Q: What chemical problem does this site on protein acetyllysine N-acetyltransferase pose?

A: It spreads across strands, loops and helices, mixing aromatic and aliphatic side chains with amides, charges and backbone groups. A binder has to cover the greasy parts while replacing the hydrogen bonds that the polar parts make with water.

Q: The starting design is a 70-residue minibinder, and these are the sequences.

Target: MENYEERLIAAKKAIENADSILIGAGAGLSAAAGLTYSGKRFTDNFSDFIEKYGIEDMYSSTFYPFQTQEELWAHWARHIDVNRYSQTATKLYMDLLRLVQKKEYFVITTNVESQFEKDGFPKDKIFEVQGNYAYLQCAKGCHNKLYYNEDLIKAMLAQTKDCKIPSYLV

Starting binder: FRPYGWDRDPPVRVPQFRKGDVEFPLAIRKEVDADGRRFLRLTAYRVEGDRREKLDEVLVPLPPPPFPFQ

Predicted starting complex, target first:
Amino acid sequence: MENYEERLIAAKKAIENADSILIGAGAGLSAAAGLTYSGKRFTDNFSDFIEKYGIEDMYSSTFYPFQTQEELWAHWARHIDVNRYSQTATKLYMDLLRLVQKKEYFVITTNVESQFEKDGFPKDKIFEVQGNYAYLQCAKGCHNKLYYNEDLIKAMLAQTKDCKIPSYLV
Amino acid sequence: FRPYGWDRDPPVRVPQFRKGDVEFPLAIRKEVDADGRRFLRLTAYRVEGDRREKLDEVLVPLPPPPFPFQ
């Protein structure tokens, strides 16, 4: 196997010589940037849900069978805030932008926390295959409109008590 | 309402890379197999004049989305 340094030099030259760059990204990039779904980040931000329901990480908890919509949305509001609104710029993503920004590029990502946008990638160069936490859609698919949700999510967070939001927010 | 997810494409136009008179479109398709497994089919083409040639295609398995669809 060639050493690590030789592979880095080859990658650098490939990027420098490219006319266009396609970036494919998933959970691995986010984990490398520190956006983990388990461990300390999970226990620090979800201690009340862990105590009450026994959820084990941020991913599996999105499938937890909460009994009421008030509980479901209390958890979703926390999840969206932690990953989309409270999470700030990361060095890894900003370094990636500097690497590609002077070339033609496009991003395809399975991630939903908008981290590319938060770190300076233009929206029109980001294809978010699995959606985006900043938006809501009609649950029944009535129309194509997407609804930016920051104010609603913050209202839900502010009014969460005992892992529930008030019914009028549902 | 529910979080925006897999069942809708983003409002972003996939760019068509080009070099000289040759274009390199990328087709992005979301697919689900009979077992419910989700995939992303990426197909690269070379277009020169009226000719369209498929260069490569990859089928990328996807994890379950981070929230359920309704």

What are the variants judged on?

A: All structures and binding changes here are computed, not measured at the bench. Each variant is compared with the template, the best design so far. Mutations are always in the binder.

Q: Is Trp6 to Phe an improvement or a regression?

A: Neither; it is predicted to perform on par. Trp6, in the binder's opening loop, rests against the target's Val129, while the smaller Phe only grazes Val129 and Gln130. The full indole ring seems dispensable, and the template is unchanged.

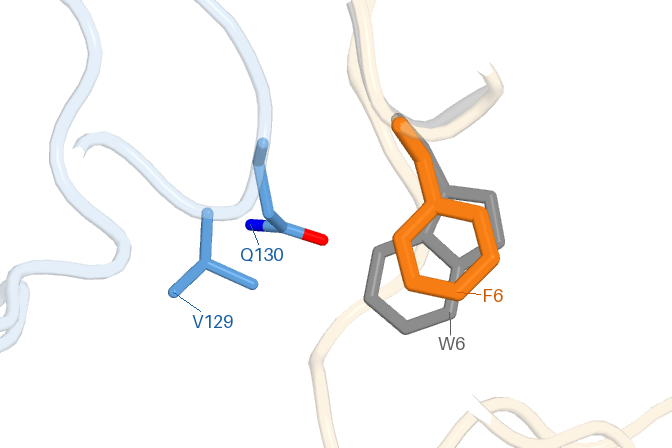
Trp6 to Phe by the target's Val129 and Gln130, with the old side chain gray, the new one orange and target residues blue. The close-ups each come from a single predicted structure, whose polar contacts are dashed; the text counts only contacts that most of the models share.

Q: I only have budget for variants that improve binding. Does Pro64 to Ser qualify?

A: It doesn't; predicted binding is flat. Pro64, in the binder's proline-rich tail, makes a backbone hydrogen bond to the target's Tyr59. Ser loses it, but neighbouring Pro65 picks one up, which may compensate.

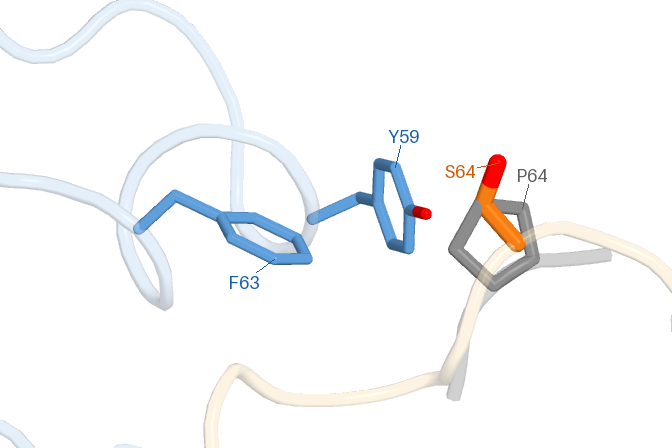
Pro64 to Ser, with the target's Tyr59 and Phe63.

Q: Which way does Pro64 to Asp shift affinity?

A: Neither way; predicted affinity is about the same. Asp also gives up the hydrogen bond and just brushes the target's Tyr59 and Gln130. This position tolerates even a charge, so it probably contributes little. Pro64 stays.

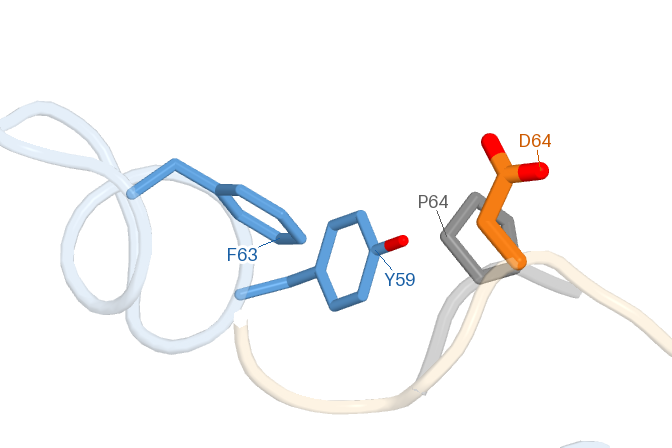
Pro64 to Asp, with the target's Tyr59 and Phe63.

Q: Imagine a binder that differs from the template only by Arg8 to Leu. How does it compare?

A: Its predicted affinity is higher, and it becomes the template. Arg8, in the opening loop, lies against the target's Gln137 and hydrogen bonds to the His143 backbone. Leu trades that bond for contact with Asn144 and keeps Gln137.

Further along, the binder's Arg13 gains contact with the target's Phe106 and hydrogen bonds to the Asp124 and Ile126 backbone, while Trp6, Pro10 and Lys30 lose contacts. A nonpolar side chain may be easier to tuck in than a charged one, though the wider rearrangement could also matter.

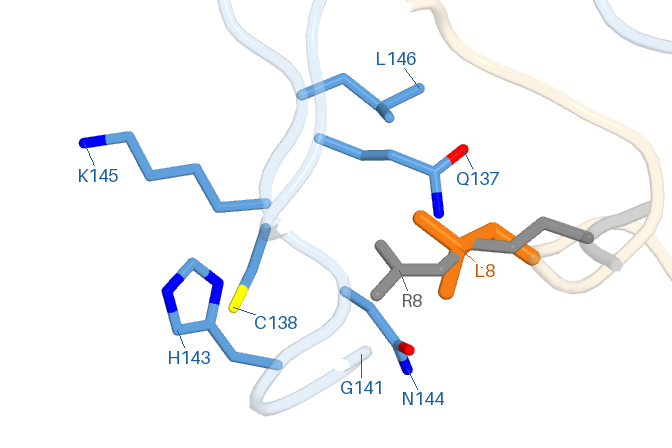
Arg8 to Leu, with target residues including Gln137, His143 and Asn144.

Q: Describe the change from Arg18 to Lys, Arg38 to Leu and Pro64 to Leu together.

A: Predicted affinity falls sharply. Arg18, in the first strand, has a backbone hydrogen bond to the target's Glu104, and Arg38, in the third, hydrogen bonds to Gln130. Neither replacement holds a lasting contact, and position 64 remains marginal. Leucine's side chain cannot hydrogen bond, which makes it a suspect at 38, but this variant cannot separate the three mutations.

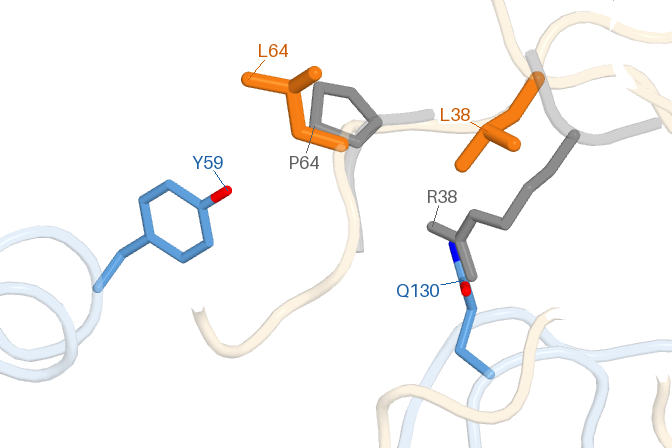
Pro64 to Leu and Arg38 to Leu, with the target's Tyr59 and Gln130.

Q: Is Lys19 to Arg a step forward or back?

A: Neither; the prediction is on par. Both residues reach from the first strand to form a salt bridge with the target's Asp19, so either positive group appears to serve. Lys19 stays.

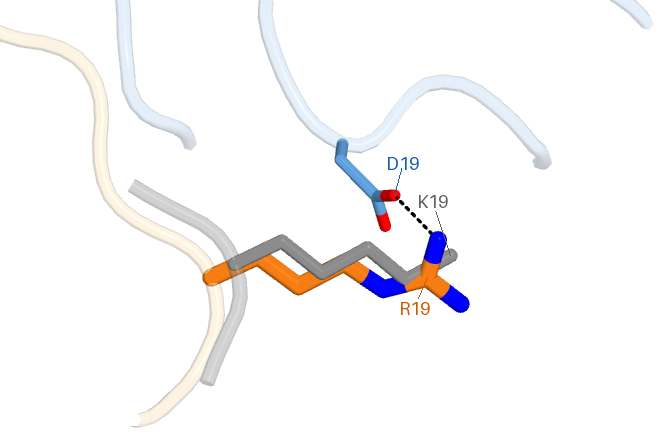
Lys19 to Arg, with the target's Asp19.

Q: Does Ile28 to Leu earn a place in my budget?

A: It doesn't; predicted binding goes down. Ile28, in the second strand, sits against the target's Phe106, Ile108 and Phe127. Leu keeps the last two but loses Phe106, and the binder's Arg13 loses its contacts too. The side chains are isomers, so shape probably matters: isoleucine branches next to the backbone, which suits a strand and may fill this hydrophobic patch better.

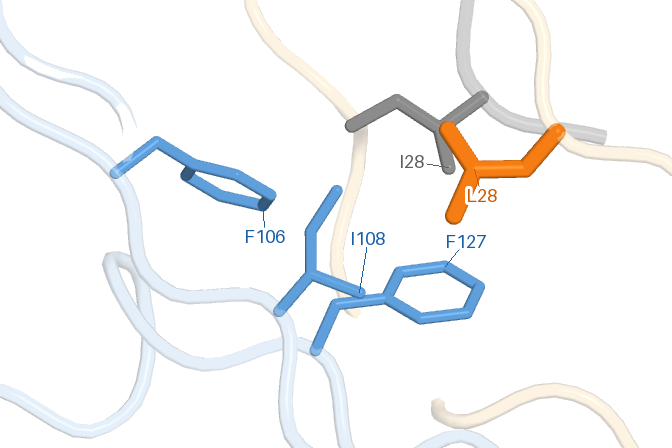
Ile28 to Leu, with the target's Phe106, Ile108 and Phe127.

Q: Predict the direction for Asp9 to Thr, Val12 to Gln and Leu40 to Trp combined.

A: Steeply downward, and the predicted placement is too uncertain to read new contacts. In the template, loop residue Asp9 has no stable partner, Val12 in the first strand skims the target's Phe127, and Leu40 in the third leans on Val129. A bulky Trp might crowd that spot, but any of the three could be responsible.

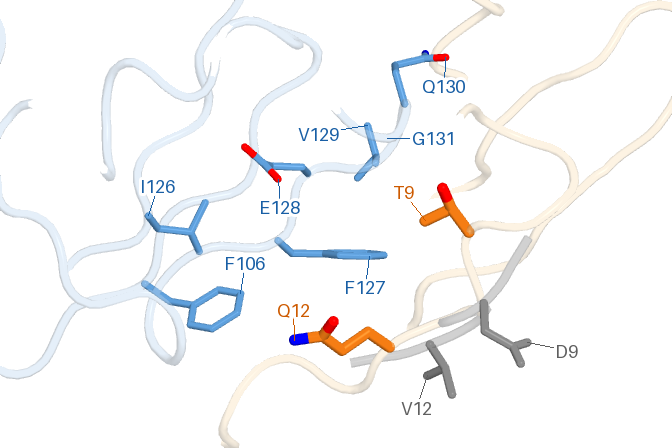
Asp9 to Thr and Val12 to Gln, with target residues including Phe106, Phe127 and Val129.

Q: Suppose the only difference is Asp7 to Pro. How does affinity compare?

A: It is predicted to be lower. Asp7 only grazes the target's Gln137, and Pro only grazes Val129, but neighbouring Leu8 loses its contact with Gln137. Proline restricts the backbone and may bend the opening loop unfavorably.

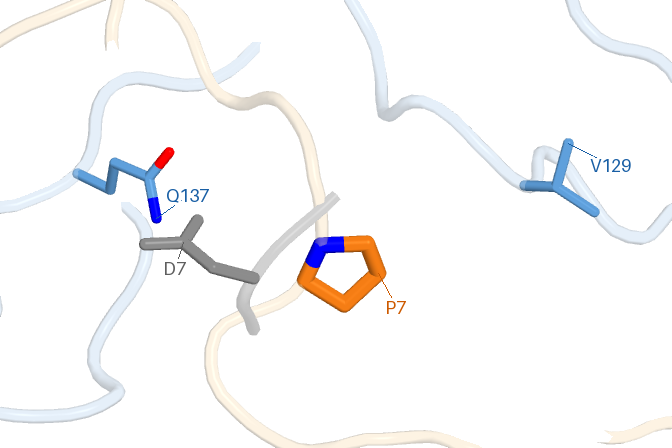
Asp7 to Pro, with the target's Val129 and Gln137.

Q: What happens to predicted affinity with Ile28 to Ala?

A: It falls a long way, and no reliable binding arrangement emerges. A methyl group is unlikely to span the target's Phe106, Ile108 and Phe127 as Ile does. Taken with the Leu variant, this suggests that the patch needs both bulk and the appropriate shape.

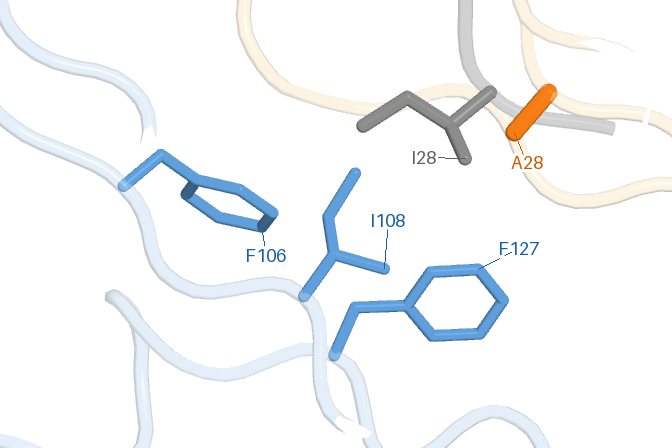
Ile28 to Ala, with the target's Phe106, Ile108 and Phe127.

Q: Are Phe1 to Met, Arg2 to Lys and Leu62 to Asn together an improvement or a regression?

A: A large predicted regression. At the binder's N-terminus, Met keeps Phe1's contacts with the target's Leu136, Gln137 and Tyr147 and adds Cys138. Lys retains Arg2's contacts except a hydrogen bond to the Ala139 backbone. In the tail, Asn62 bonds to Gln130, where Leu only skimmed Thr110 and Val129.

Elsewhere, the binder's Leu8, Arg13 and Ile28 each lose a contact while other residues gain some. These mixed changes don't explain so large a drop or single out a mutation.

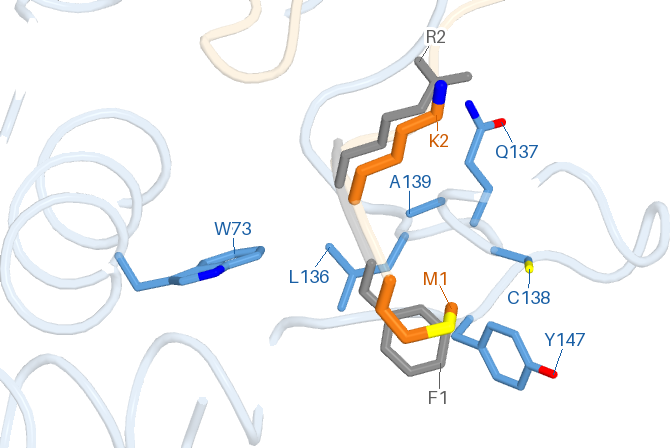
Phe1 to Met and Arg2 to Lys, with target residues including Leu136, Gln137, Ala139 and Tyr147.

Q: Does Leu8 to Ile qualify as a binding improvement worth paying for?

A: It doesn't; predicted binding is flat, so Leu8 stays. Ile keeps contact with the target's Gln137 and Asn144 and adds Leu146. The binder's Arg13 loses its contacts while Pro10 and Val12 gain some. Either branched hydrocarbon seems acceptable here, and the Arg13 bonds look replaceable.

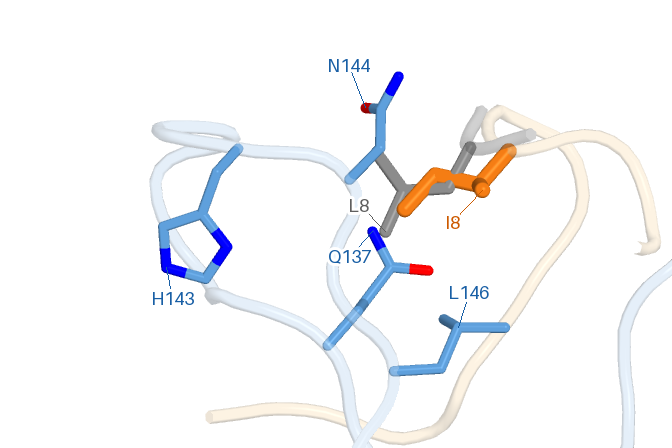
Leu8 to Ile, with the target's Gln137, His143, Asn144 and Leu146.

Q: In which direction does Arg2 to Leu move affinity?

A: Neither; it is expected to stay about level. Leu loses the hydrogen bond to the target's Ala139 backbone and the packing against Gln137, but still touches Ala139 and keeps the backbone-to-backbone bond with Gln137. The main chain may matter more here than the charge. The template keeps Arg2.

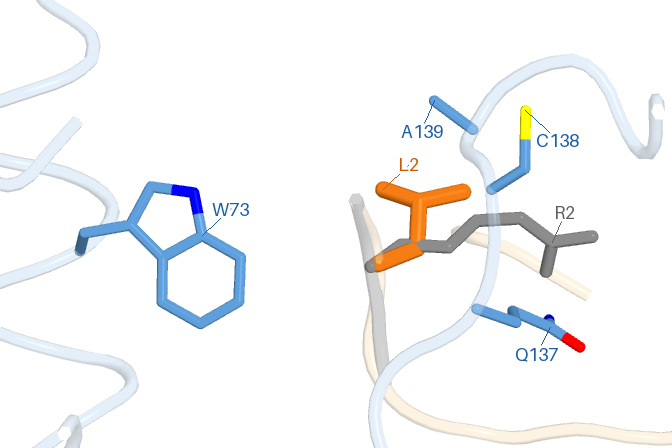
Arg2 to Leu, with the target's Trp73, Gln137, Cys138 and Ala139.

Q: Picture the template with just Leu8 to Glu. How does it compare?

A: Predicted affinity is far lower, with no dependable placement on the target. Leu lies against the target's Gln137 and Asn144, and a carboxylate there may lose water without finding a good partner. Leu and Ile both fare better than Arg or Glu, which suggests a preference for a nonpolar side chain.

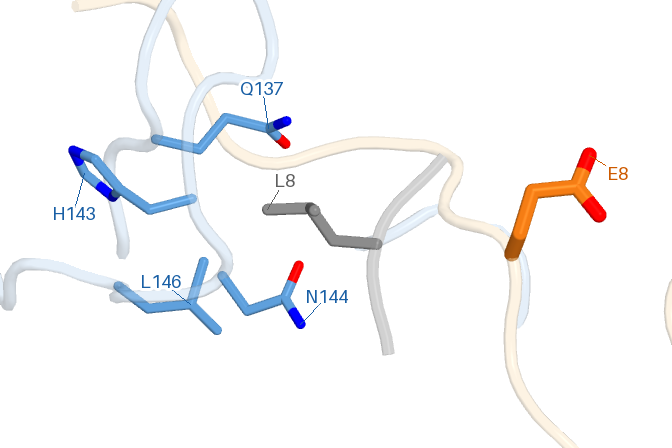
Leu8 to Glu, overlaid on the template's pose, with the target's Gln137, His143, Asn144 and Leu146.

Q: Describe the effect of Arg38 to Gln.

A: Predicted affinity drops heavily, and the complex is too uncertain to assign contacts. Arg38 hydrogen bonds to the target's Gln130. Glutamine can also donate hydrogen bonds, but it is shorter and neutral, so reach or charge probably counts. That fits the earlier decline with Leu here, although that variant carries other mutations.

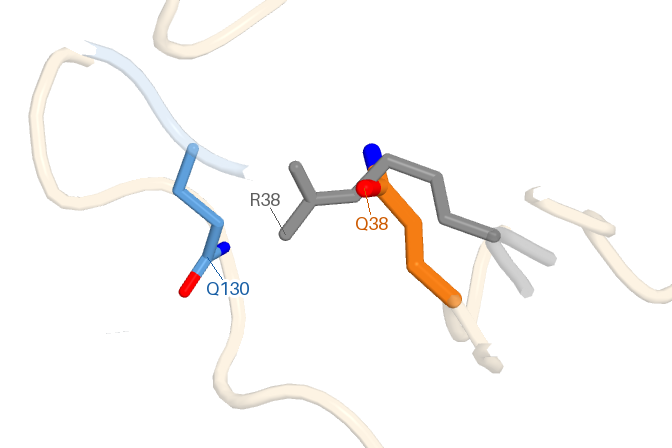
Arg38 to Gln, with the target's Gln130.

Q: Is Pro3 to Leu an improvement or a regression?

A: A predicted improvement, and it becomes the template. Pro3, near the N-terminus, touches the target's helical Trp76. Leu keeps that contact and extends to Ile80 and Tyr133, although the binder's Leu8 loses Asn144. The longer side chain plausibly covers more of this hydrophobic surface.

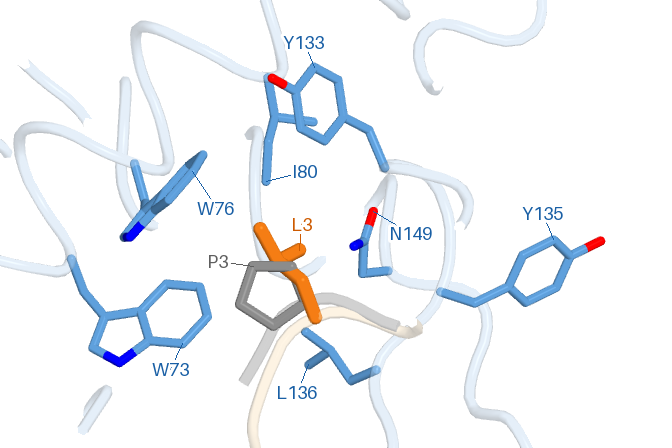
Pro3 to Leu, with target residues including Trp76, Ile80 and Tyr133.

Q: Does the combination of Leu3 to Pro, Pro10 to Asn and Pro15 to Val make my budget?

A: It does; predicted binding goes up, and all three carry forward. The restored Pro3 gives up the target's Ile80 and Tyr133 and contacts Trp73 and Trp76. Loop residue 10 only brushes Phe127 either way, and residue 15, in the first strand, meets Phe106 either way.

The binder also gains backbone hydrogen bonds from Gly5 to the target's Gly131 and from Arg18 to Glu104, and Phe67 reaches Thr62. Leu8 loses Gln137, and Phe17 loses Phe106. This variant alone cannot apportion the credit.

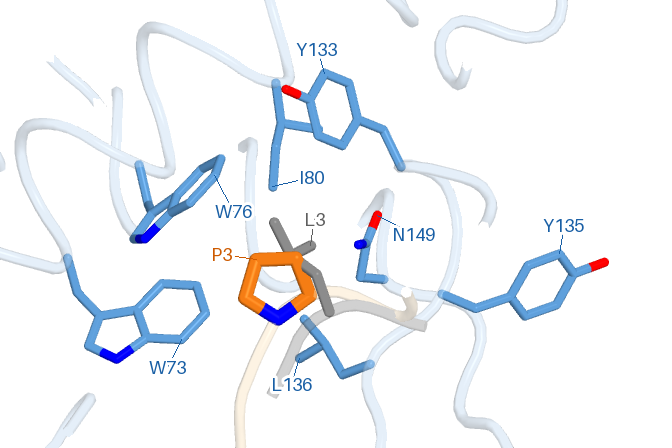
Leu3 to Pro, with target residues including Trp73, Trp76, Ile80 and Tyr133.

Q: Predict the direction for Val15 to Pro.

A: Downward; predicted affinity drops greatly, so Val15 stays. Both residues touch the target's Phe106, and the contacts don't explain the gap. Valine favors strands and has the backbone NH that proline lacks, so it may support the first strand better. This reversal shows that Val15 matters in the current template, without showing whether Asn10 or Pro3 helps.

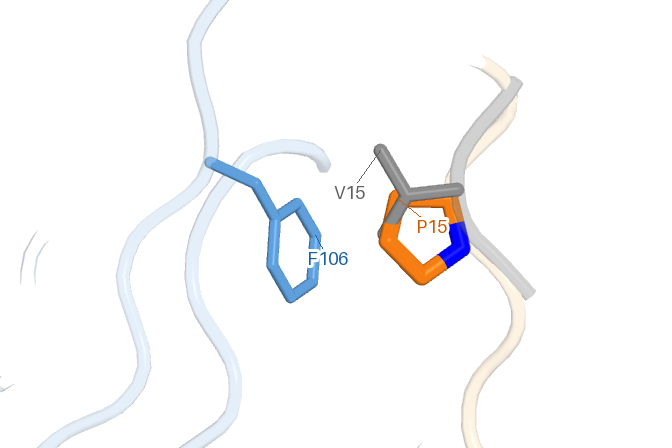
Val15 to Pro, with the target's Phe106.

Q: Imagine changing only Leu26 to Pro. How does that binder compare?

A: Its predicted affinity is much lower, and it has no trustworthy bound position. Leu26, in the second strand, nestles against the target's Leu22. Proline would shorten that hydrophobic reach and could disrupt the strand itself.

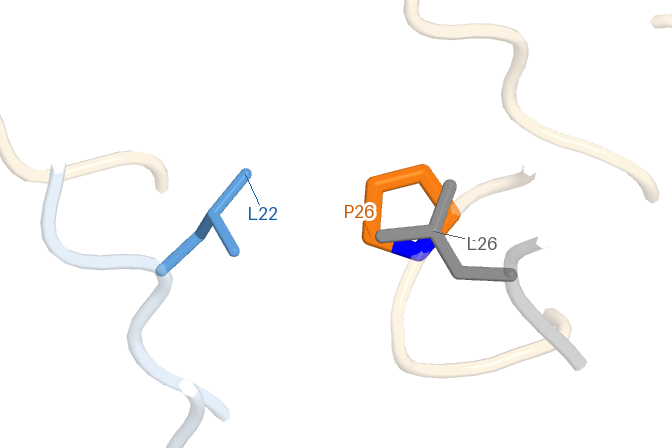
Leu26 to Pro, with the target's Leu22.

Q: Which design comes out best overall?

A: The one that differs from the start by Arg8 to Leu, Pro10 to Asn and Pro15 to Val. It is predicted to bind far better than the starting design, with a confidently modelled interface.

Final binder: FRPYGWDLDNPVRVVQFRKGDVEFPLAIRKEVDADGRRFLRLTAYRVEGDRREKLDEVLVPLPPPPFPFQ

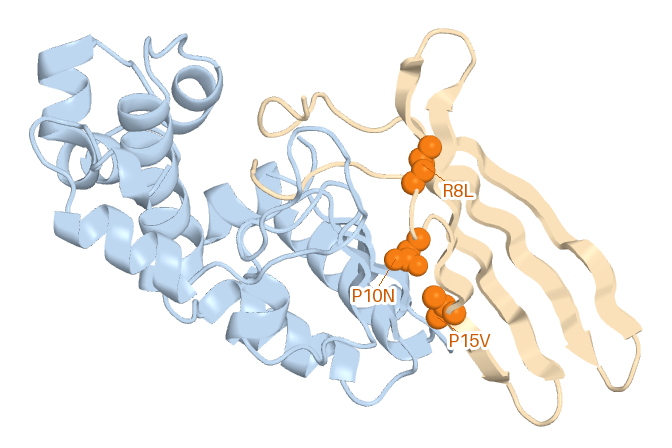
The final complex, with the target pale blue, the binder pale orange and side chains that differ from the start as orange spheres.

Q: What does this target want from a binder?

A: The predictions favor intact strands laying hydrophobic side chains over the target's strands: Val15 on Phe106, Leu26 on Leu22, and Ile28 across Phe106, Ile108 and Phe127. They also favor the long, positive Arg38 reaching the target's Gln130, while either Lys or Arg at binder position 19 pairs with the target's Asp19.

In the opening loop, they favor Leu or Ile at 8, although Leu8 has no steady target contact in the final model and may act indirectly. Leu at 3 helps in one background and is untested alongside Val15. The backbones of binder residues 2, 4 and 5 hydrogen bond to the target's loop from Gly131 to Gln137, and the tail's Phe67 meets the target's Thr62, Trp76 and Tyr133, though no variant probes Tyr4, Gly5 or Phe67. Positions 2, 6 and 64 tolerate the single mutations tried.

The predictions argue against proline at 7, 15 or 26, a charge at 8, a smaller or differently branched side chain at 28, and replacing Arg38 with a shorter, neutral residue.